Fitting a minibinder to an HPt domain

The site on this HPt domain-containing protein from Flavobacteriaceae poses a problem of mixed chemistry. Leucine, isoleucine and phenylalanine side chains lie among acidic and basic ones, so a partner must cover a greasy surface while accommodating the charges around it.

Target sequence: MEQPNLNYVHKLADGNTEFLNQFISIIKSEFPEENETYINAVNAKDNKASAEIVHKLKHKFNILGLEKAYGLAVTYEEQLLKGTYDLHTEFKLILEKITTYLKTI

Starting binder, 64 residues: DEALFRFFLDDEDFLEKIYERALRSVAGGSVEALLASLSPRVRRFFLFVRRRLRERRRRRRRRQ

A model of the two together, with the target as the first chain:
């Protein structure tokens, strides 16, 4: 089971702590709003809005080293455009894992 | 390094934010001053970001 991590961000930052902190700051500022947008779009059963926010959230999965979650998000985005929400529970668990992780960094 | 940059280059709005914050952090906001202050990997990253944002501007002009 993969866990959120900053391995890619640390490799990129190459010891530059100001650069690293800016990366983390942007993620921490954007993710809660994106998470809320996802929940609202899914609760409204708005297929287009749901697919759009999943598309945006999957990029943060990459930044946080969540390769399997990225693949799930690609599949889920396509399903949402067709009105299928079967991956919601799995996707929400990923978002909760990220929420908890961001509190630790 | 190419595989690493690929993970970050897909979110162009995020890349723009990190680039703009970096420019504001150096006196004068100079690209030359920024690049001179960075390790080789971070410098290569910002050069890739600049190219990607330039390409995005070209795409947006074509769609307009």
């Amino acid at each position: 089971m993969e866990q959120p991590n900053l391995n890619y961000v640390h490799k990129l930052a190459d010891g530059n702590t100001e650069f690293l902190n800016q990366f983390i700051s942007i993620i921490k500022s954007e993710f809660p709003e994106e998470n809320e947008t996802y929940i609202n779009a899914v609760n409204a059963k708005d297929n287009k809005a749901s697919a759009e926010i999943v598309h945006k959230l999957k990029h943060k999965f990459n930044i946080l080293g969540l390769e399997k979650a990225y693949g799930l998000a690609v599949t889920y985005e396509e399903q949402l455009l067709k009105g299928t929400y079967d991956l919601h529970t799995e996707f929400k668990l990923i978002l909760e894992k990220i929420t908890t992780y961001l509190k630790t960094i | 390094d190419e595989a690493l940059f690929r993970f970050f280059l897909d979110d162009e709005d995020f890349l723009e934010k990190i680039y703009e914050r970096a420019l504001r952090s150096v006196a004068g906001g100079s690209v030359e001053a920024l690049l001179a202050s960075l390790s080789p990997r971070v410098r290569r990253f910002f050069l890739f970001v600049r190219r990607r944002l330039r390409e995005r501007r070209r795409r947006r002009r074509r769609r307009q």

Every structure here is modelled, so read each effect on binding as a prediction rather than a measurement. Mutations are always in the binder, and each mutant is compared with the parent sequence, the best design up to that point.

1. The first mutant has methionine in place of Ala22, a helix 2 residue with no lasting target contact. Under this mutation, interaction with the target is predicted to be strongly favoured. Met22 packs against the target's Glu18, Phe19 and Gln22, and binder Ser25 now meets Glu18 too. The long, flexible side chain probably fills space that alanine cannot reach. This mutant becomes the parent sequence.

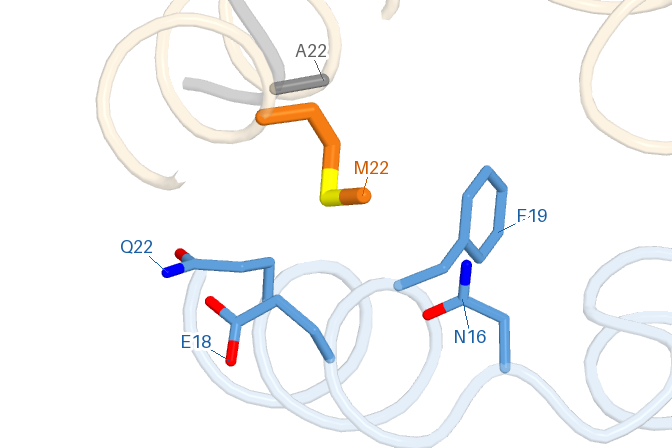
Methionine in place of Ala22 near target Glu18, Phe19 and Gln22, with the old side chain gray, the new one orange and target residues blue. In every panel, a dashed line is a polar contact in that particular model; some don't hold up in repeat predictions, and the text doesn't count them.

2. Leucine in place of Asp11, a loop residue resting on target His59, comes with glutamine in place of Lys17, which packs on target Ile26 and forms a salt bridge with Glu30. Predicted binding outlook: strongly negative. Leu11 adds contact with target Ile63, but Gln17 offers Glu30 only a hydrogen bond. Losing the charge pair may hurt, though either mutation could be responsible.

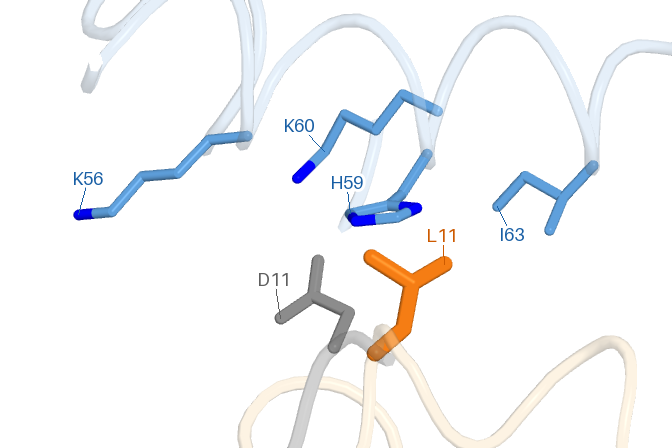
Leucine in place of Asp11, with target Lys56, His59, Lys60 and Ile63.

3. Glutamine goes in place of Arg21, which lies against target Gln22 and Ile26 and hydrogen-bonds to Gln22 and Ser25. Where this mutation is made, computed affinity slips. Gln21 retains only packing on Gln22, and binder Met22 loses part of its contact. Arginine seems to supply both a long stem for packing and a polar tip for bonding.

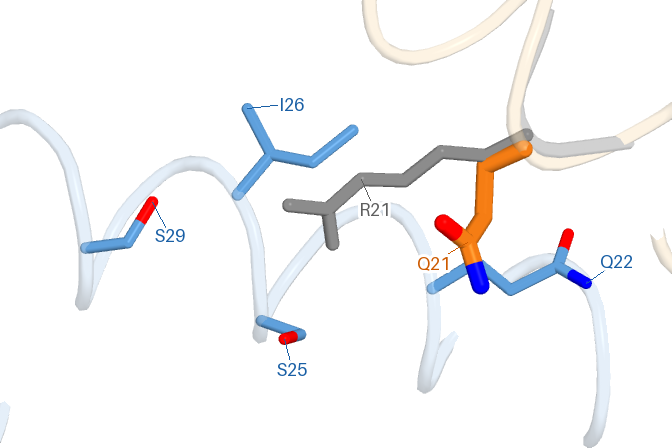
Glutamine in place of Arg21, with target Gln22, Ser25 and Ile26.

4. This mutant has glutamate in place of Phe7, which touches target Tyr8 and Asn62, and tyrosine in place of Phe14, which sits among target Phe23, Ile26, Ile27 and Ile63. With both, affinity is expected to decrease sharply. The model cannot place the binder reliably, so no contacts explain this, although adding polar groups to oily contacts is a plausible cost.

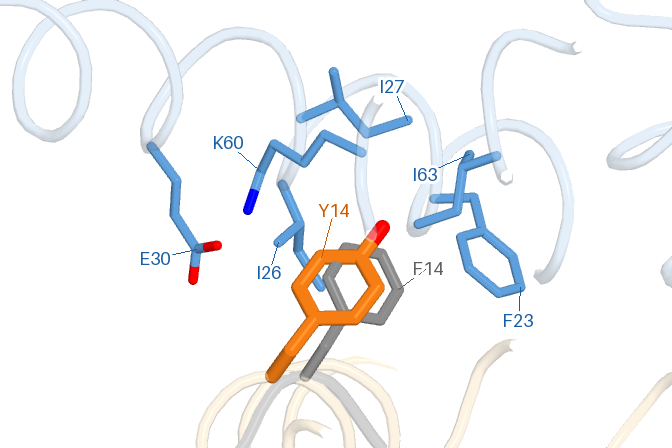
Tyrosine in place of Phe14, with target Phe23, Ile26, Ile27 and Ile63.

5. Methionine in place of Phe7, the neighbour of target Tyr8 and Asn62, accompanies proline in place of Lys17, the partner of target Glu30. Should the binder carry both, its predicted affinity falls steeply. The binding geometry is again uncertain. Proline cannot form the salt bridge and may disrupt helix 2, but its effect is not isolated.

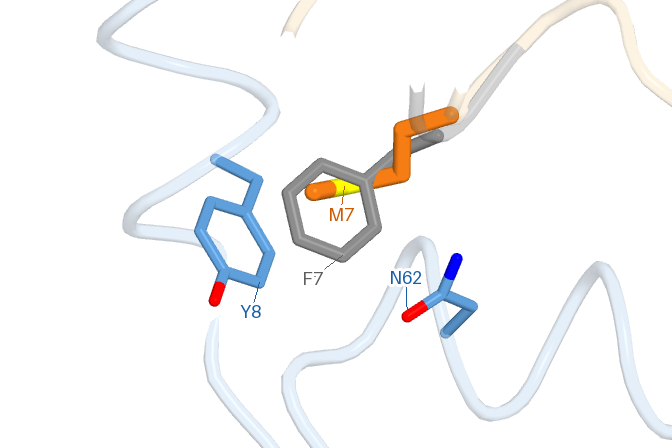
Methionine in place of Phe7, with target Tyr8 and Asn62.

6. Valine goes in place of Ile18, which contacts target Phe19, Gln22, Phe23 and Ile26, and methionine in place of Arg21, which bonds to target Gln22 and Ser25. Against the parent sequence, this mutant likely loses on binding. Val18 reaches only Phe23 and Ile26, while Met21 packs on Phe19, Gln22 and Ile26 without hydrogen bonds. Either loss could matter.

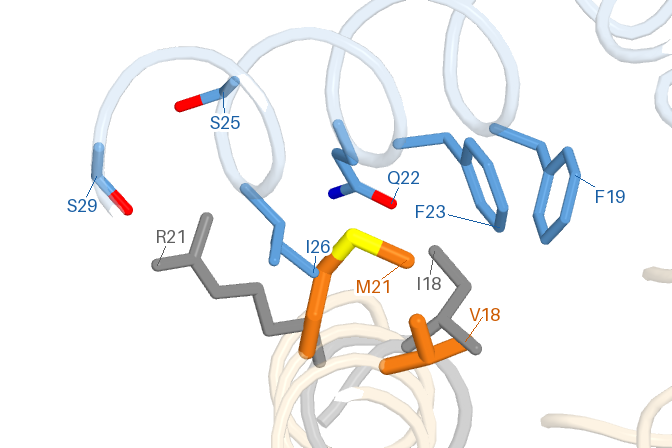
Valine in place of Ile18 and methionine in place of Arg21, with target Phe19, Gln22, Phe23 and Ile26.

7. Next is methionine in place of Leu4, which lies on target Tyr8 and Lys11 from helix 1. Under this mutation, modelled interaction is essentially unaffected. Met4 finds no stable contact, but binder Leu9 meets target Phe23 and Ile63, so rearranged packing may compensate. The parent sequence stays.

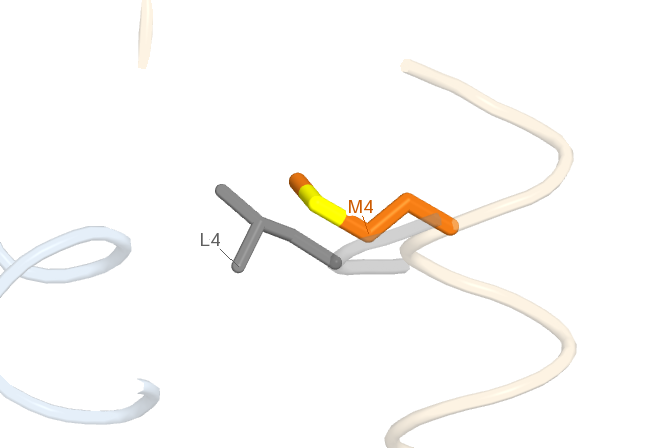
Methionine in place of Leu4, with the old binder overlaid on the new pose and no target residue near enough to draw.

8. Arginine in place of Lys17, which pairs with target Glu30, joins tyrosine in place of Met22, which covers target Glu18, Phe19 and Gln22. The predicted outlook for binding is decidedly negative. Arg17 preserves the salt bridge, whereas Tyr22 touches only Phe19, and binder Ile18 and Arg21 lose interactions with Gln22. The rigid ring is the likelier cause, though it is not tested alone.

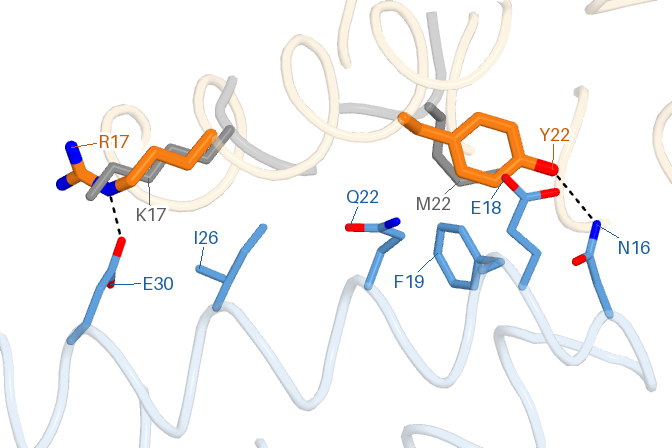
Arginine in place of Lys17 and tyrosine in place of Met22, with target Glu18, Phe19, Gln22 and Glu30.

9. Valine goes in place of both Phe14, in the hydrophobic cluster around target Ile26, and Phe45, which covers target Leu12 and Phe19 from helix 4. Where both are made, predicted affinity drops. Val14 no longer reaches Ile27 or Ile63 on the target, and Val45 only grazes Leu12. The smaller side chains probably leave the interface underfilled.

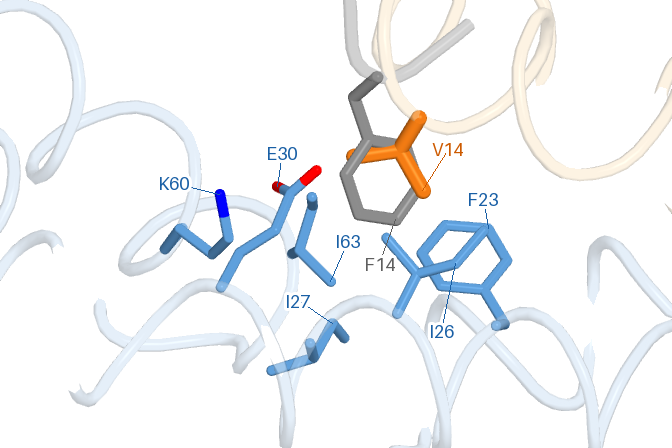
Valine in place of Phe14, with target Phe23, Ile26, Ile27 and Ile63.

10. Here methionine is in place of Phe5, which rests on target Leu12, and isoleucine in place of Leu38, a loop residue skimming target Asn16. With this pair, affinity will probably decrease. Both contacts persist, so they explain little, but helix 1 repacks and binder Phe8 leaves target Phe23.

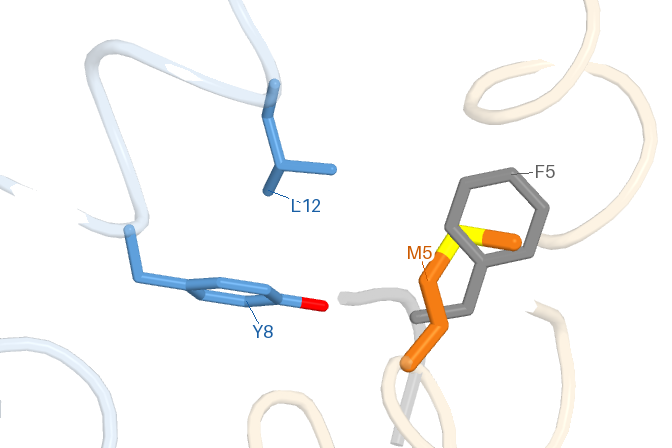
Methionine in place of Phe5, with target Tyr8 and Leu12.

11. Serine goes in place of Asp11, the loop residue against target His59. Should the binder carry it, modelled affinity falls. Ser11 hardly reaches His59. Aspartate may suit this spot through its greater length and its negative charge, since the target's Lys56 and Lys60 lie nearby.

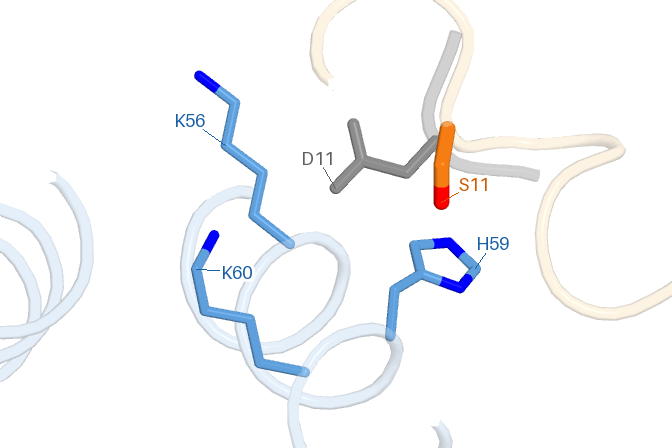
Serine in place of Asp11, with target Lys56, His59 and Lys60.

12. Glutamate in place of Phe14, from the hydrophobic cluster, comes with tyrosine in place of Arg21, which bonds to target Gln22 and Ser25. Against the parent sequence, this mutant likely ties on binding. The binder shifts: Glu14 hydrogen-bonds to target His59, Asn62 and Tyr70, while Tyr21 covers target Phe23, Ile26 and Ile63 and bonds to Glu30 and Lys60. One ring apparently takes over the other's job. Neither mutation is kept.

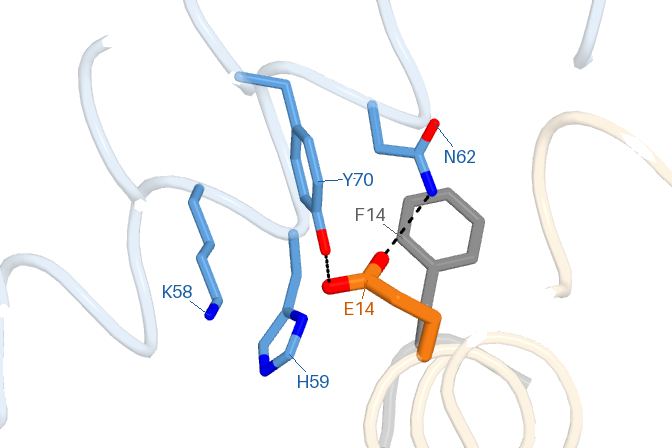
Glutamate in place of Phe14, with the old binder overlaid on the new pose beside target His59, Asn62 and Tyr70.

13. Glycine goes in place of Asp10, a loop residue touching target His59, and leucine in place of Ile18, which contacts target Phe19, Gln22, Phe23 and Ile26. Under these mutations, interaction is predicted to be favoured. Gly10 hydrogen-bonds to His59 through its backbone, and Leu18 keeps isoleucine's partners. A more pliable loop or leucine's better helix propensity could each contribute. This mutant becomes the parent sequence.

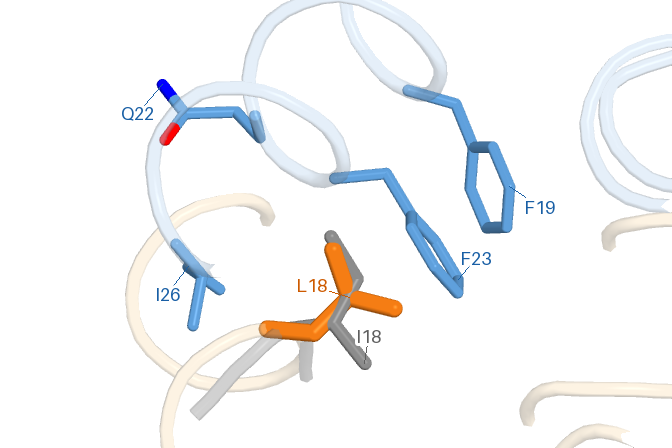
Leucine in place of Ile18, with target Phe19, Gln22, Phe23 and Ile26.

14. Alanine goes in place of Arg63, which makes no persistent target contact from the end of helix 4. Binding outlook: likely neutral. Ala63 also stays clear of the interface, which presumably explains the result, and it is not carried forward.

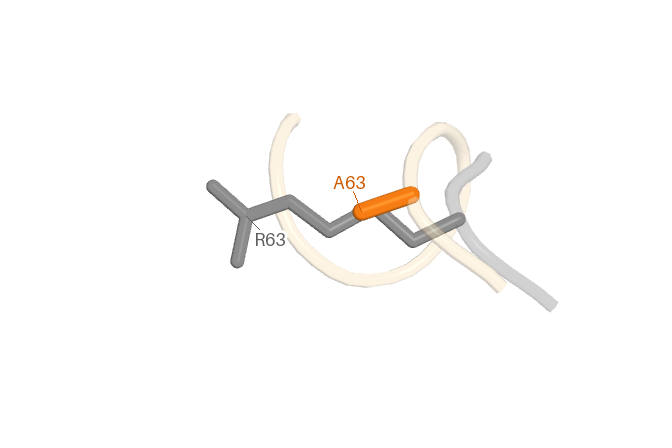
Alanine in place of Arg63, with no target residue near enough to draw.

15. Glutamate in place of Asp13, which brushes target Lys56, joins glutamine in place of Arg21, now packing on target Gln22 and Ile26 and bonding to Ser25. Where both are made, computed affinity plunges. Glu13 gains a salt bridge with Lys56, and Gln21 bonds to Gln22 rather than Ser25. These contacts hardly explain so large a loss, though glutamine at 21 also loses in mutant 3.

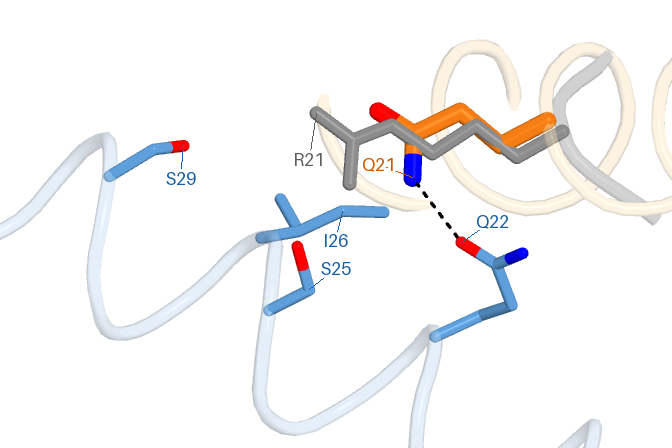
Glutamine in place of Arg21, with target Gln22, Ser25 and Ile26.

16. Alanine goes in place of Asp11, which in this parent sequence packs on target His59 and forms a salt bridge with Lys56, close to the like-charged Glu30 and Glu34. Glutamate in place of Asp13, at the edge of target Lys56, comes with it. Affinity is expected to decrease greatly. Ala11 only skims target His59 and Ile63, and Glu13 does not take over the bridge. Its loss may outweigh any relief from repulsion.

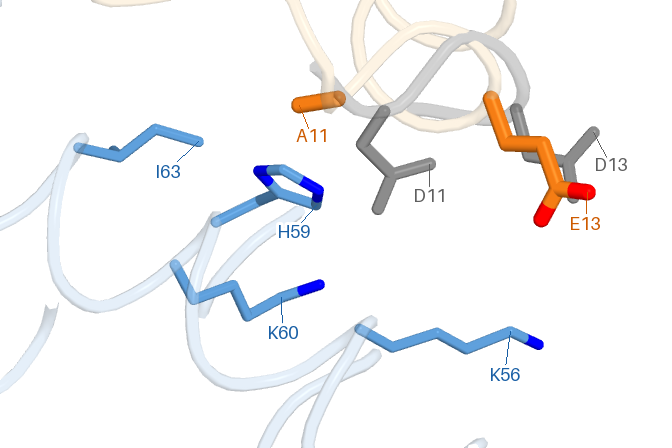
Alanine in place of Asp11 and glutamate in place of Asp13, with target Lys56, His59 and Ile63.

17. Tyrosine in place of Asp13, beside target Lys56, accompanies glutamate in place of Ser39, a loop residue hydrogen-bonded to target Asp14. Should the binder carry both, its predicted affinity falls substantially. Tyr13 has no lasting contact, Glu39 presses against Asp14, and binder Asp11 loses its salt bridge. Putting acid against acid probably contributes.

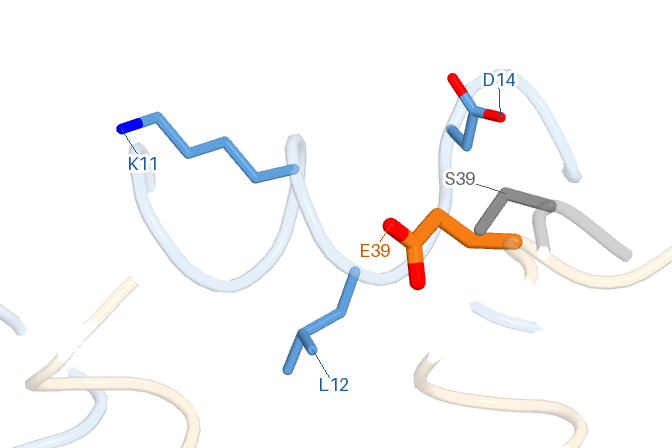
Glutamate in place of Ser39, with the old binder overlaid on the new pose beside target Lys11, Leu12 and Asp14.

18. Valine goes in place of Ser25, which touches target Glu18, and glutamine in place of Arg41, which packs on target Leu12, pairs with Asp14 and bonds to the Lys11 backbone. Against the parent sequence, this mutant likely ties. Gln41 bonds to the backbone of Lys11 and Leu12, while binder Val25 and Val26 pack on Glu18, perhaps offsetting the lost salt bridge. The parent sequence stays.

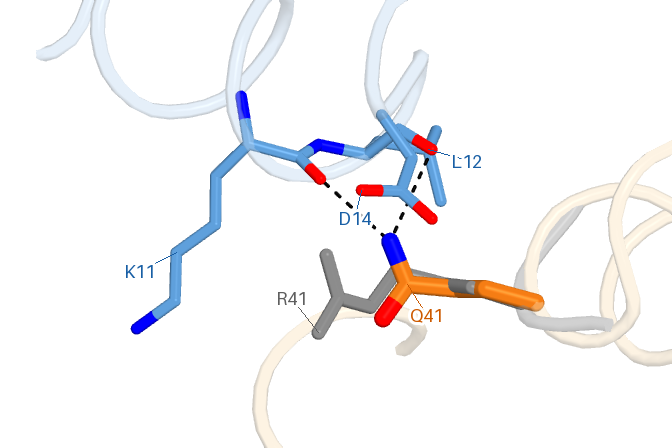
Glutamine in place of Arg41, with target Lys11, Leu12 and Asp14.

The best design is mutant 13, which carries Gly10, Leu18 and Met22. It has a confidently modelled interface and is predicted to bind far better than the start.

Final sequence: DEALFRFFLGDEDFLEKLYERMLRSVAGGSVEALLASLSPRVRRFFLFVRRRLRERRRRRRRRQ

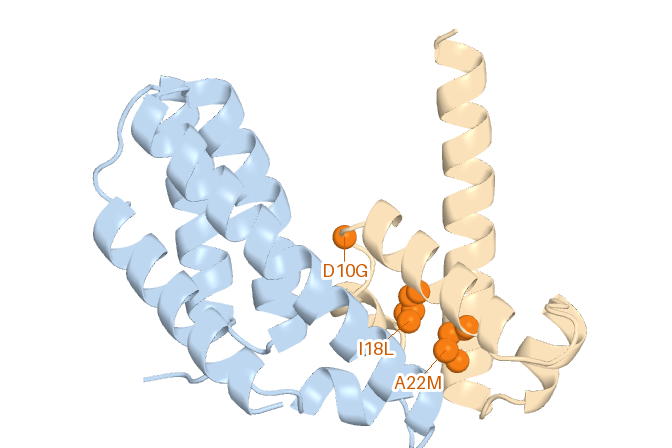
The final complex, with the target pale blue, the binder pale orange and side chains that differ from the start as orange spheres.

The predictions favour a well-filled hydrophobic centre. Binder Phe8, Phe14 and Leu18 converge on target Phe23, with Leu4, Phe5, Phe7, Val42, Phe45 and Phe46 extending coverage over target Tyr8, Leu12 and Phe19. The clearest gain comes from a long, flexible, nonpolar side chain at binder position 22, reaching target Glu18, Phe19 and Gln22.

At the rim, they favour binder Gly10 and Asp11 beside target His59 and Lys56, a positive residue at 17 facing target Glu30, Arg21 reaching target Ser25, and a small hydrogen-bond donor at 39 facing target Asp14. Binder positions 4, 25, 41 and 63 appear more tolerant.

The predictions argue against removing binder Asp11 or shortening Arg21 to glutamine. On the weaker evidence of paired mutations, they also discourage shrinking the central side chains to valine, proline within helix 2, tyrosine at 22, changes to Asp13 and an acid facing target Asp14.